# Tuning a minibinder against a bacterial heme NO-binding domain

The target, a bacterial heme NO-binding domain-containing protein: MKGLIFNLLEEFLTARCGEKEYELILADCQLITAEPSLMVGPGSYPDQDFTAIVASAANRLSLSPGELLREVGRALIPLLASRYPQFFSPSKHPREFFSTLNFIHHLEVKKLYKDAELPRFHCENKTDGSLLVSYLSSRGLCHLFSGLIDGVADHYQTPLSQRQLACLGDGQPECLFEISFDDSA

The starting design, a 71-residue minibinder: QNYFDLKSEEDKKDFLEFAMENIKENRKNGFSKKTLKATFKAGMKIYKFFFGEDELLEEAEKRFEKWLKEQ

Backbone model:
Amino acid sequence: MKGLIFNLLEEFLTARCGEKEYELILADCQLITAEPSLMVGPGSYPDQDFTAIVASAANRLSLSPGELLREVGRALIPLLASRYPQFFSPSKHPREFFSTLNFIHHLEVKKLYKDAELPRFHCENKTDGSLLVSYLSSRGLCHLFSGLIDGVADHYQTPLSQRQLACLGDGQPECLFEISFDDSA
Amino acid sequence: QNYFDLKSEEDKKDFLEFAMENIKENRKNGFSKKTLKATFKAGMKIYKFFFGEDELLEEAEKRFEKWLKEQ
């Protein structure tokens, strides 16, 4: 997992519960990374360290890990929009954003992270006006992606509802969501 | 200003190649022609935003339409 995501998690937790509580969250973890405070954005760190920090934080906040992951994902969007406004400015609506996501990733993330392996997103517009979005990643963090969907709605000021559909079992983690928009004028 | 210093011609061709590869992969995965067309249009909107309209874009749109008819 990229150090950027760990840096944003630290920023979120510090804002949510304070610096002292964040330090206690880390102290309760057995991390593979020896000096987690020295994580750099371009660096790559074990996924197990991310899940350990989330589990410790969820326990201290009396949340399930899934509930916390969803809060983290929602908060990541304004943080990313502040740092990388060009990821969001080509779109005016969540439907457009999700439809363009692979293309934006190809241009922007590849430029920033020369050898980055990019997650694959797929979008399909259904006849009833809902959007099917799948997230194909080796990390399998569906609750984090669910939170990202909420944050995108917040960013574009466009209410939506979502539900996670059954995962496809082809040996790769896949998260499939059905998104409905209130498109009434 | 221009936050990313994109190499003009090489970056354009790389993006357009990626767009077609992405569409072909989606077709293999069973996506409808309507969805492929919408996805390609989204990609070309991103192209226009970063590179503007040019002959490479027009050629890519013609290639996509020809390919889609063959599907």

The site spans a helical face of the target, including Q86, F103, H106 and L107, and neighbouring strands that carry H122 through N125. The binder meets it with two helices, the loop between them and an N-terminal tail. Every structure and binding effect here comes from computer prediction, not measurement. Each variant is compared with its parent, the best design so far.

## The strand edge and the helical face

What happens with T35->S, in the binder's second helix? The variant is a better predicted binder and becomes the parent. Threonine only grazes the target's C123, E124 and N125, whereas serine settles against E124. Dropping a methyl group while keeping the hydroxyl may allow a closer approach to the strand.

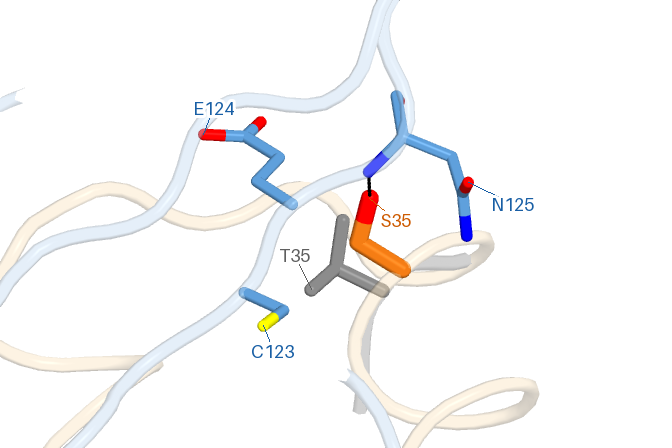
T35->S beside target C123, E124 and N125, with the old side chain gray, the new one orange and the target's residues blue. In every panel, a dashed line is a polar contact in that particular model; only those that persist from model to model count as bonds in the text.

How do D14->L in the first helix and K45->E in the second fare together? The pair is far inferior by the score, and the parent stays. In the parent, D14 hydrogen-bonds to target H106, while K45 bonds to the backbone of target P90 and forms a salt bridge with E96. The variant has no reliable placement, so its contacts are unknown, and neither mutation can be singled out.

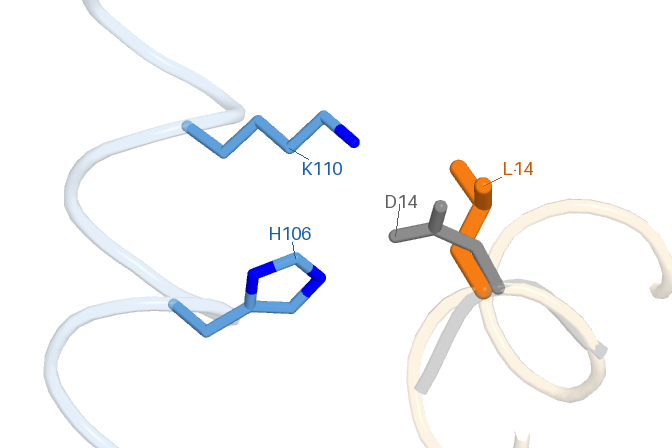
D14->L near target H106 and K110, with the variant laid onto the parent's pose.

What does F31->Y do in the binder's connecting loop? It gives a far better predicted binder and is carried forward. Phenylalanine rests on target H122 and E124; tyrosine keeps both and adds C123. Next door, binder S32 gains a hydrogen bond to E124. The new hydroxyl has no identified bonding partner, so the benefit may come from better seating of the whole loop.

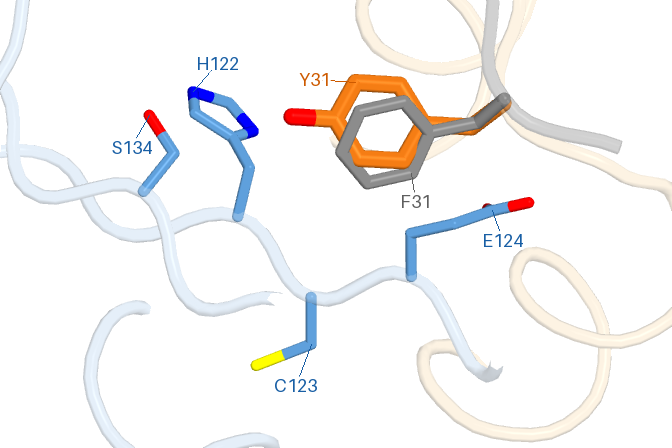
F31->Y with target H122, C123, E124 and S134.

## Where helices meet helices

What follows from K48->I with F49->H, late in the second helix? The score is essentially unchanged, and neither is adopted. Binder position 48 has no lasting contact with either side chain, and histidine lies against target Q86 and P90 just as phenylalanine does. Binder K45 loses its bond to the P90 backbone, with no evident net cost.

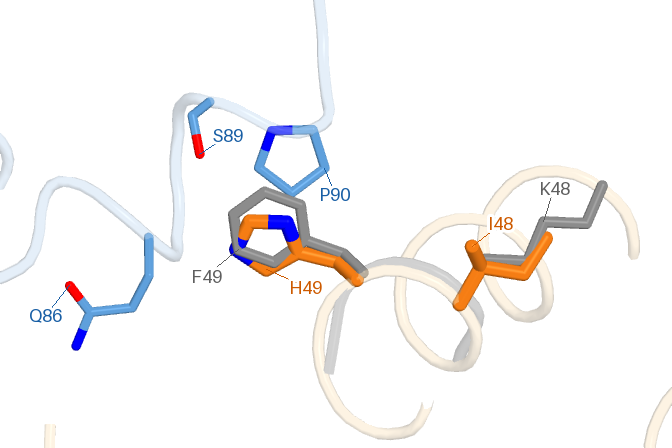
F49->H and K48->I, shown with target Q86, S89 and P90.

How does F15->Y behave in the first helix? It is about as good a predicted binder as the parent, which is retained. Both rings sit on target F103 and L107. The shared aromatic ring probably does the work on this nonpolar patch, and the hydroxyl adds no contact.

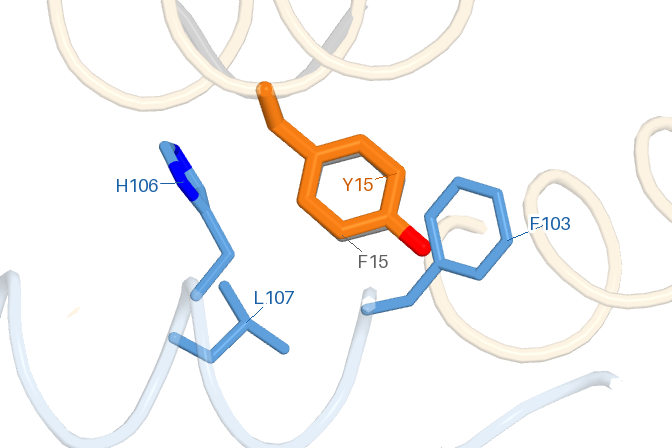
F15->Y beside target F103, H106 and L107.

What about D5->E in the tail with G43->M in the second helix? This is a far poorer predicted binder and is set aside. In the parent, D5 makes no steady contact and G43 just brushes target F103; the variant cannot be placed with confidence. Methionine may crowd a spot where glycine lets the helix lie close, though the two mutations are not tested apart.

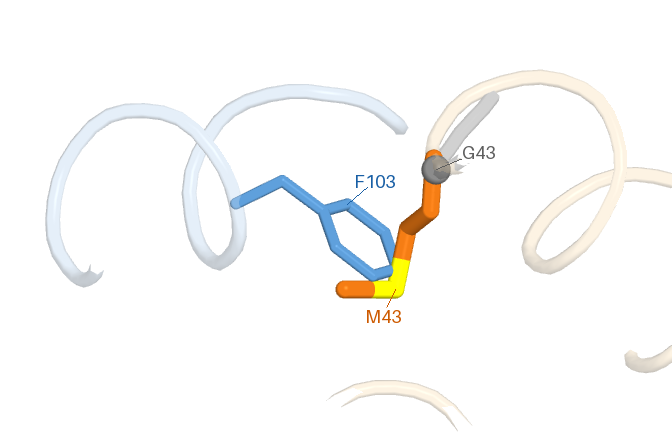
G43->M near target F103, with the variant laid onto the parent's pose.

What comes of F18->L in the first helix together with K45->E? By the score the variant is far inferior, so the parent stands. Binder F18 covers target N102, F103 and H106, but leucine leaves N102 and reaches L107 and K110 as the pose shifts. E45 still touches target P90 but loses the hydrogen bond there and the salt bridge to E96. Binder D14, E25 and N26 also lose their polar links. The broad ring may help hold the helix in register, but the pairing leaves that open.

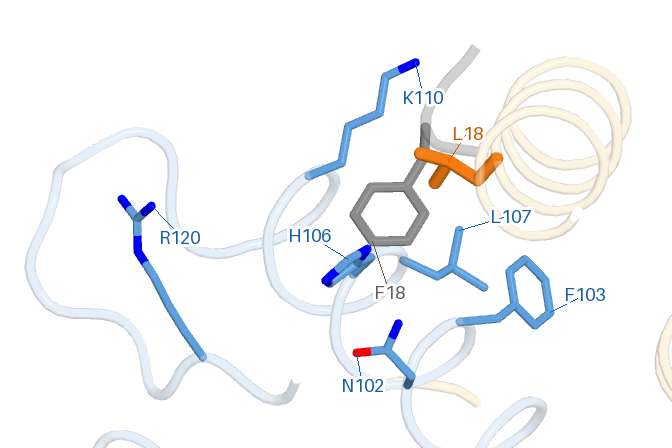
F18->L among target N102, F103, H106, L107 and K110.

## The connecting loop and the helix ends

What is the effect of S32->K in the connecting loop? Lysine makes a poorer predicted binder and is not kept. Serine hydrogen-bonds to target E124 through both backbone and side chain, while lysine finds no steady partner. Binder S35 also lets go of E124, and Y31 of C123. A positive charge might seem to suit glutamate, but the short hydroxyl appears to fit this geometry better.

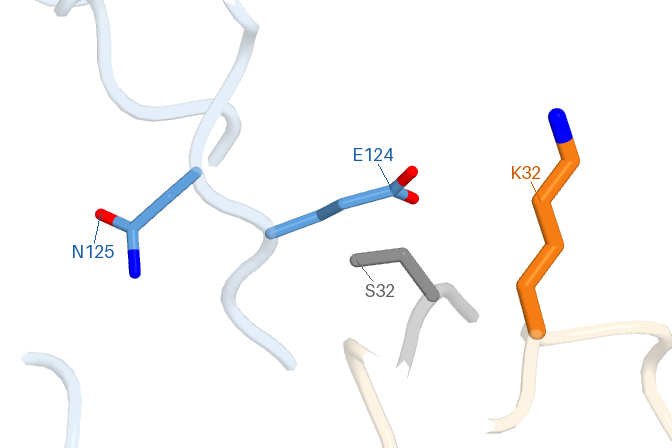
S32->K beside target E124 and N125.

How does F49->S compare? The score barely moves, and the parent is unchanged. The binder trades ring packing on target Q86 and P90 for hydrogen bonds with Q86 that involve backbone atoms. Polar contacts may offset the lost packing, which suggests that this position does not need a ring.

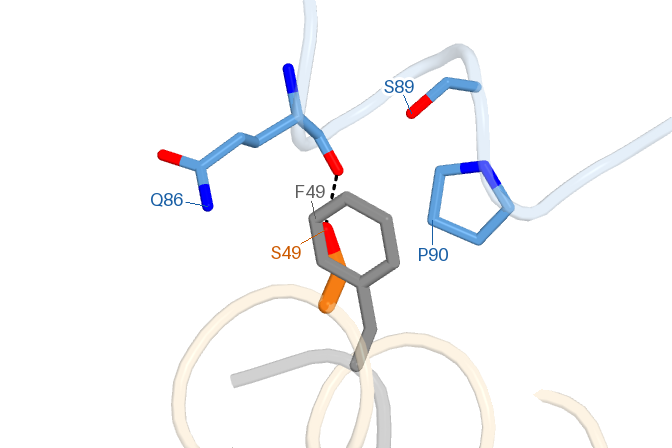
F49->S with target Q86, S89 and P90.

What does D14->V do on its own? The result is a far poorer predicted binder, and it is dropped. Aspartate hydrogen-bonds to target H106, whereas valine only skims H106 and K110. A branched, nonpolar side chain may sit badly beside these polar residues, although the contacts alone do not establish why the penalty is so large.

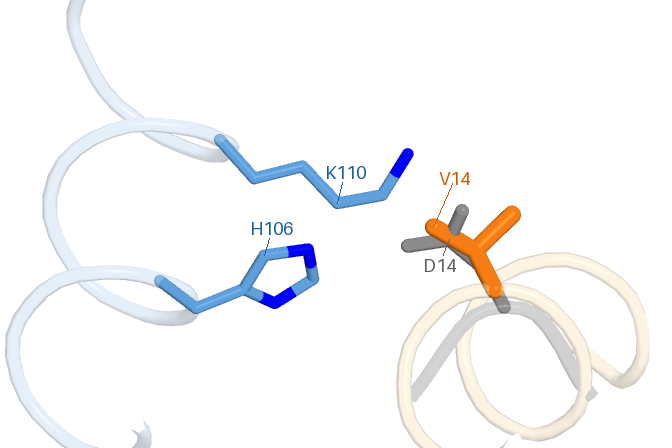
D14->V near target H106 and K110.

What happens when E25->W in the first helix accompanies F49->V? The combination is superior by the score, and both mutations pass into the new parent. Binder position 25 exchanges a salt bridge with target R120 for packing on H122 and L136. Valine preserves the contacts with target Q86 and P90, while binder K45 loses its bond to the P90 backbone. A large ring covering the strands is a plausible source of the gain, but neither mutation is isolated.

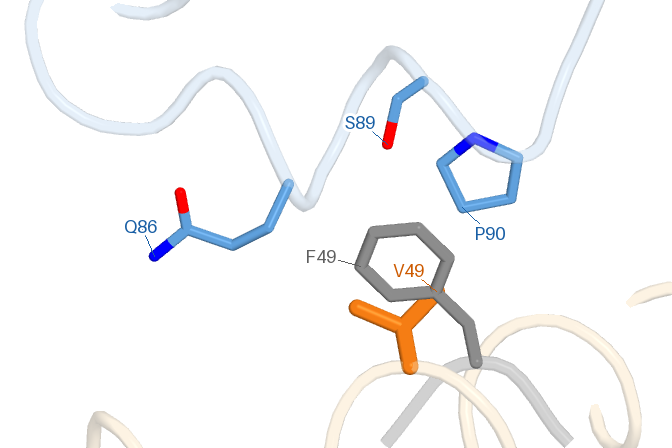
F49->V beside target Q86, S89 and P90.

How does N26->R, late in the first helix, turn out? It is far inferior to the parent by the score and goes no further. Asparagine hydrogen-bonds to target H122, while the longer arginine bonds to the backbone of C123 instead. Binder N22 loses its bond to target N102, Y31 its packing on C123, and S32 its backbone bond to E124. The extra length seems to unsettle a closely fitted network.

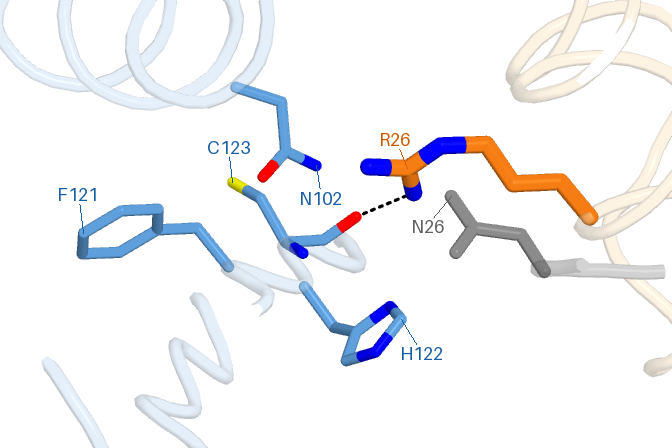
N26->R among target N102, F121, H122 and C123.

## The rim of the helical face

What does V49->I change? Predicted binding stays about level, so valine remains. Isoleucine keeps the contact with target P90 but not with Q86. The binder again tolerates a different side chain at this position.

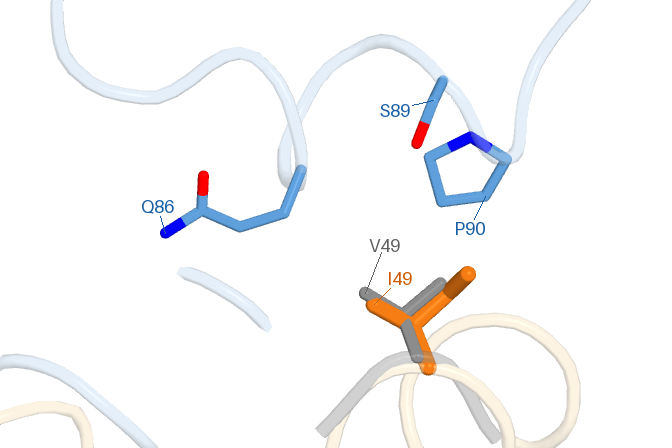
V49->I with target Q86, S89 and P90.

And L6->V, in the binder's tail? The variant and the parent are much the same by the score, and the parent is kept. Neither side chain holds a steady contact with the target. Binder F4 gains packing on target L107, without an apparent benefit.

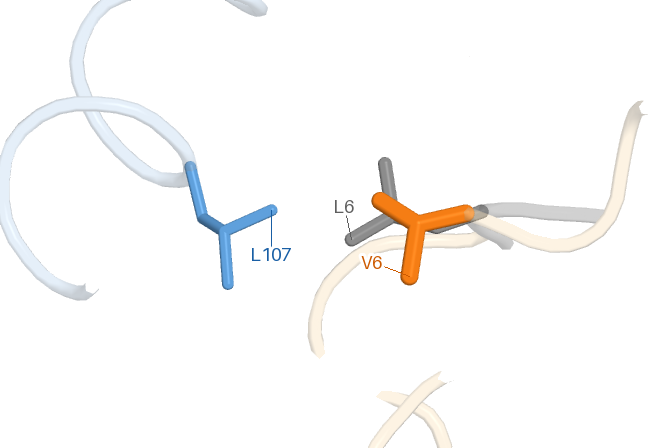
L6->V near target L107.

How does D14->P fare? It is neither a better nor a poorer predicted binder, and aspartate stays. Like valine, proline loses the bond to target H106 and merely grazes H106 and K110, so that bond cannot be indispensable in this parent. New packing by binder Y3 on target P42, and by binder F4 on L107 and E108, may compensate. The parent also differs from the one used for valine, and the contrast remains unexplained.

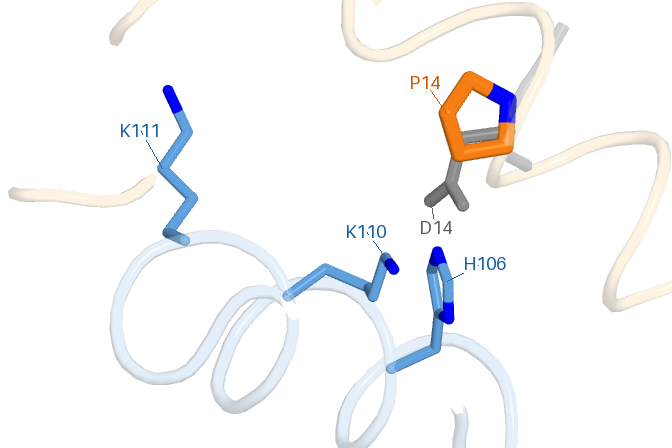
D14->P near target H106, K110 and K111.

What does K45->E do alone? It leaves the score about where it was and is not adopted. The salt bridge to target E96 disappears, and glutamate makes only glancing contact with P90. That bridge therefore seems to contribute little. This points toward D14->L and F18->L as the causes of the earlier paired losses, though those arose on different parents.

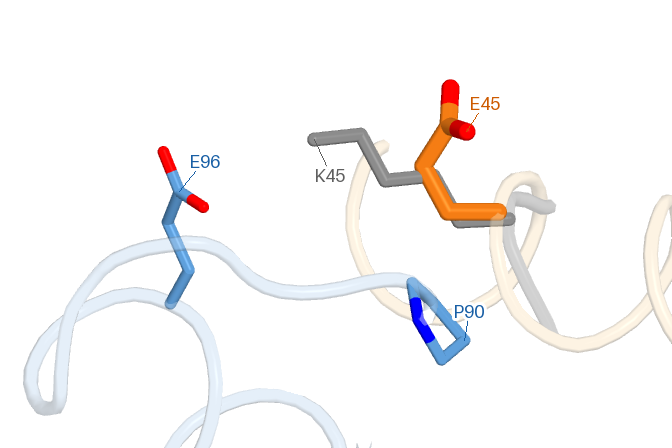
K45->E with target P90 and E96.

What about F50->R, at the end of the second helix? The variant is a comparable predicted binder, and the parent is retained. Phenylalanine lies against target Q86, F87 and L107, while arginine keeps only L107, presumably through its nonpolar stem. Binder F51 also comes to rest on L107, perhaps making up the difference.

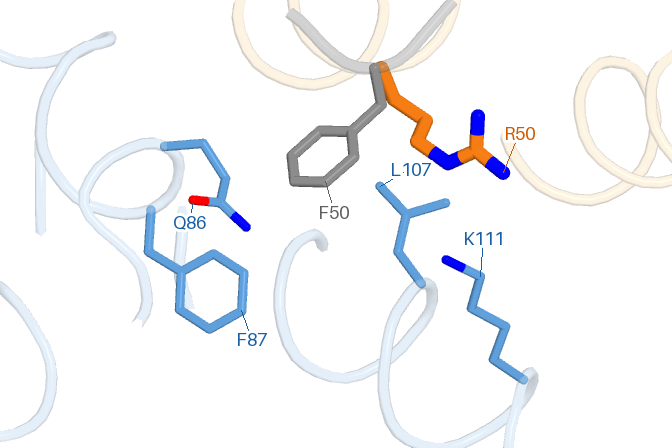
F50->R among target Q86, F87, L107 and K111.

## The whole interface

The best design carries E25->W, F31->Y, T35->S and F49->V. It is a far better predicted binder than the starting design, and its interface is modelled with confidence.

Its sequence: QNYFDLKSEEDKKDFLEFAMENIKWNRKNGYSKKSLKATFKAGMKIYKVFFGEDELLEEAEKRFEKWLKEQ

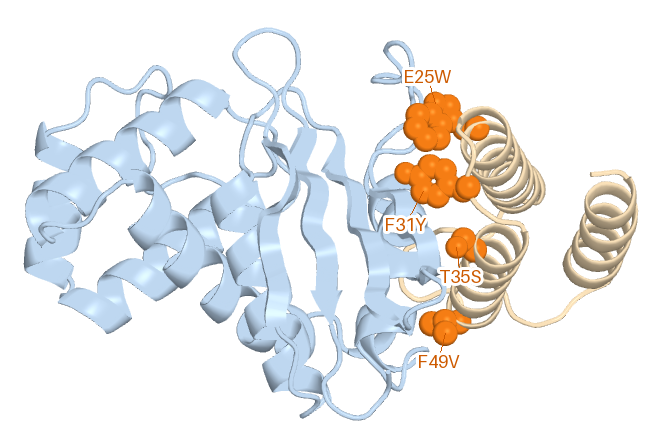
The final complex, with the target pale blue, the binder pale orange and the side chains that differ from the start as orange spheres.

The predictions favor a binder that covers the target's nonpolar helical patch and fits closely along its strands. Binder F15, F18, A19, T39 and I46 gather around target F103, with F15 also reaching L107. Either phenylalanine or tyrosine serves at 15. Keeping the ring at 18 and glycine at 43 is the cautious choice, though the evidence comes from paired mutations.

Along the strands, the predictions favor tyrosine at binder position 31 over target H122 through E124, and short polar side chains around it: N26 for target H122, and S32 and S35 for E124. Tryptophan at 25 fits over target H122 and L136, with its benefit seen only alongside V49.

The changes to avoid, by these predictions, are long basic side chains at binder positions 26 and 32, and valine or probably leucine at 14, where aspartate suits target H106 and proline is tolerated. Binder positions 6, 45, 48, 49 and 50 accept the substitutions tried, at least in some parents, and appear to offer the most freedom.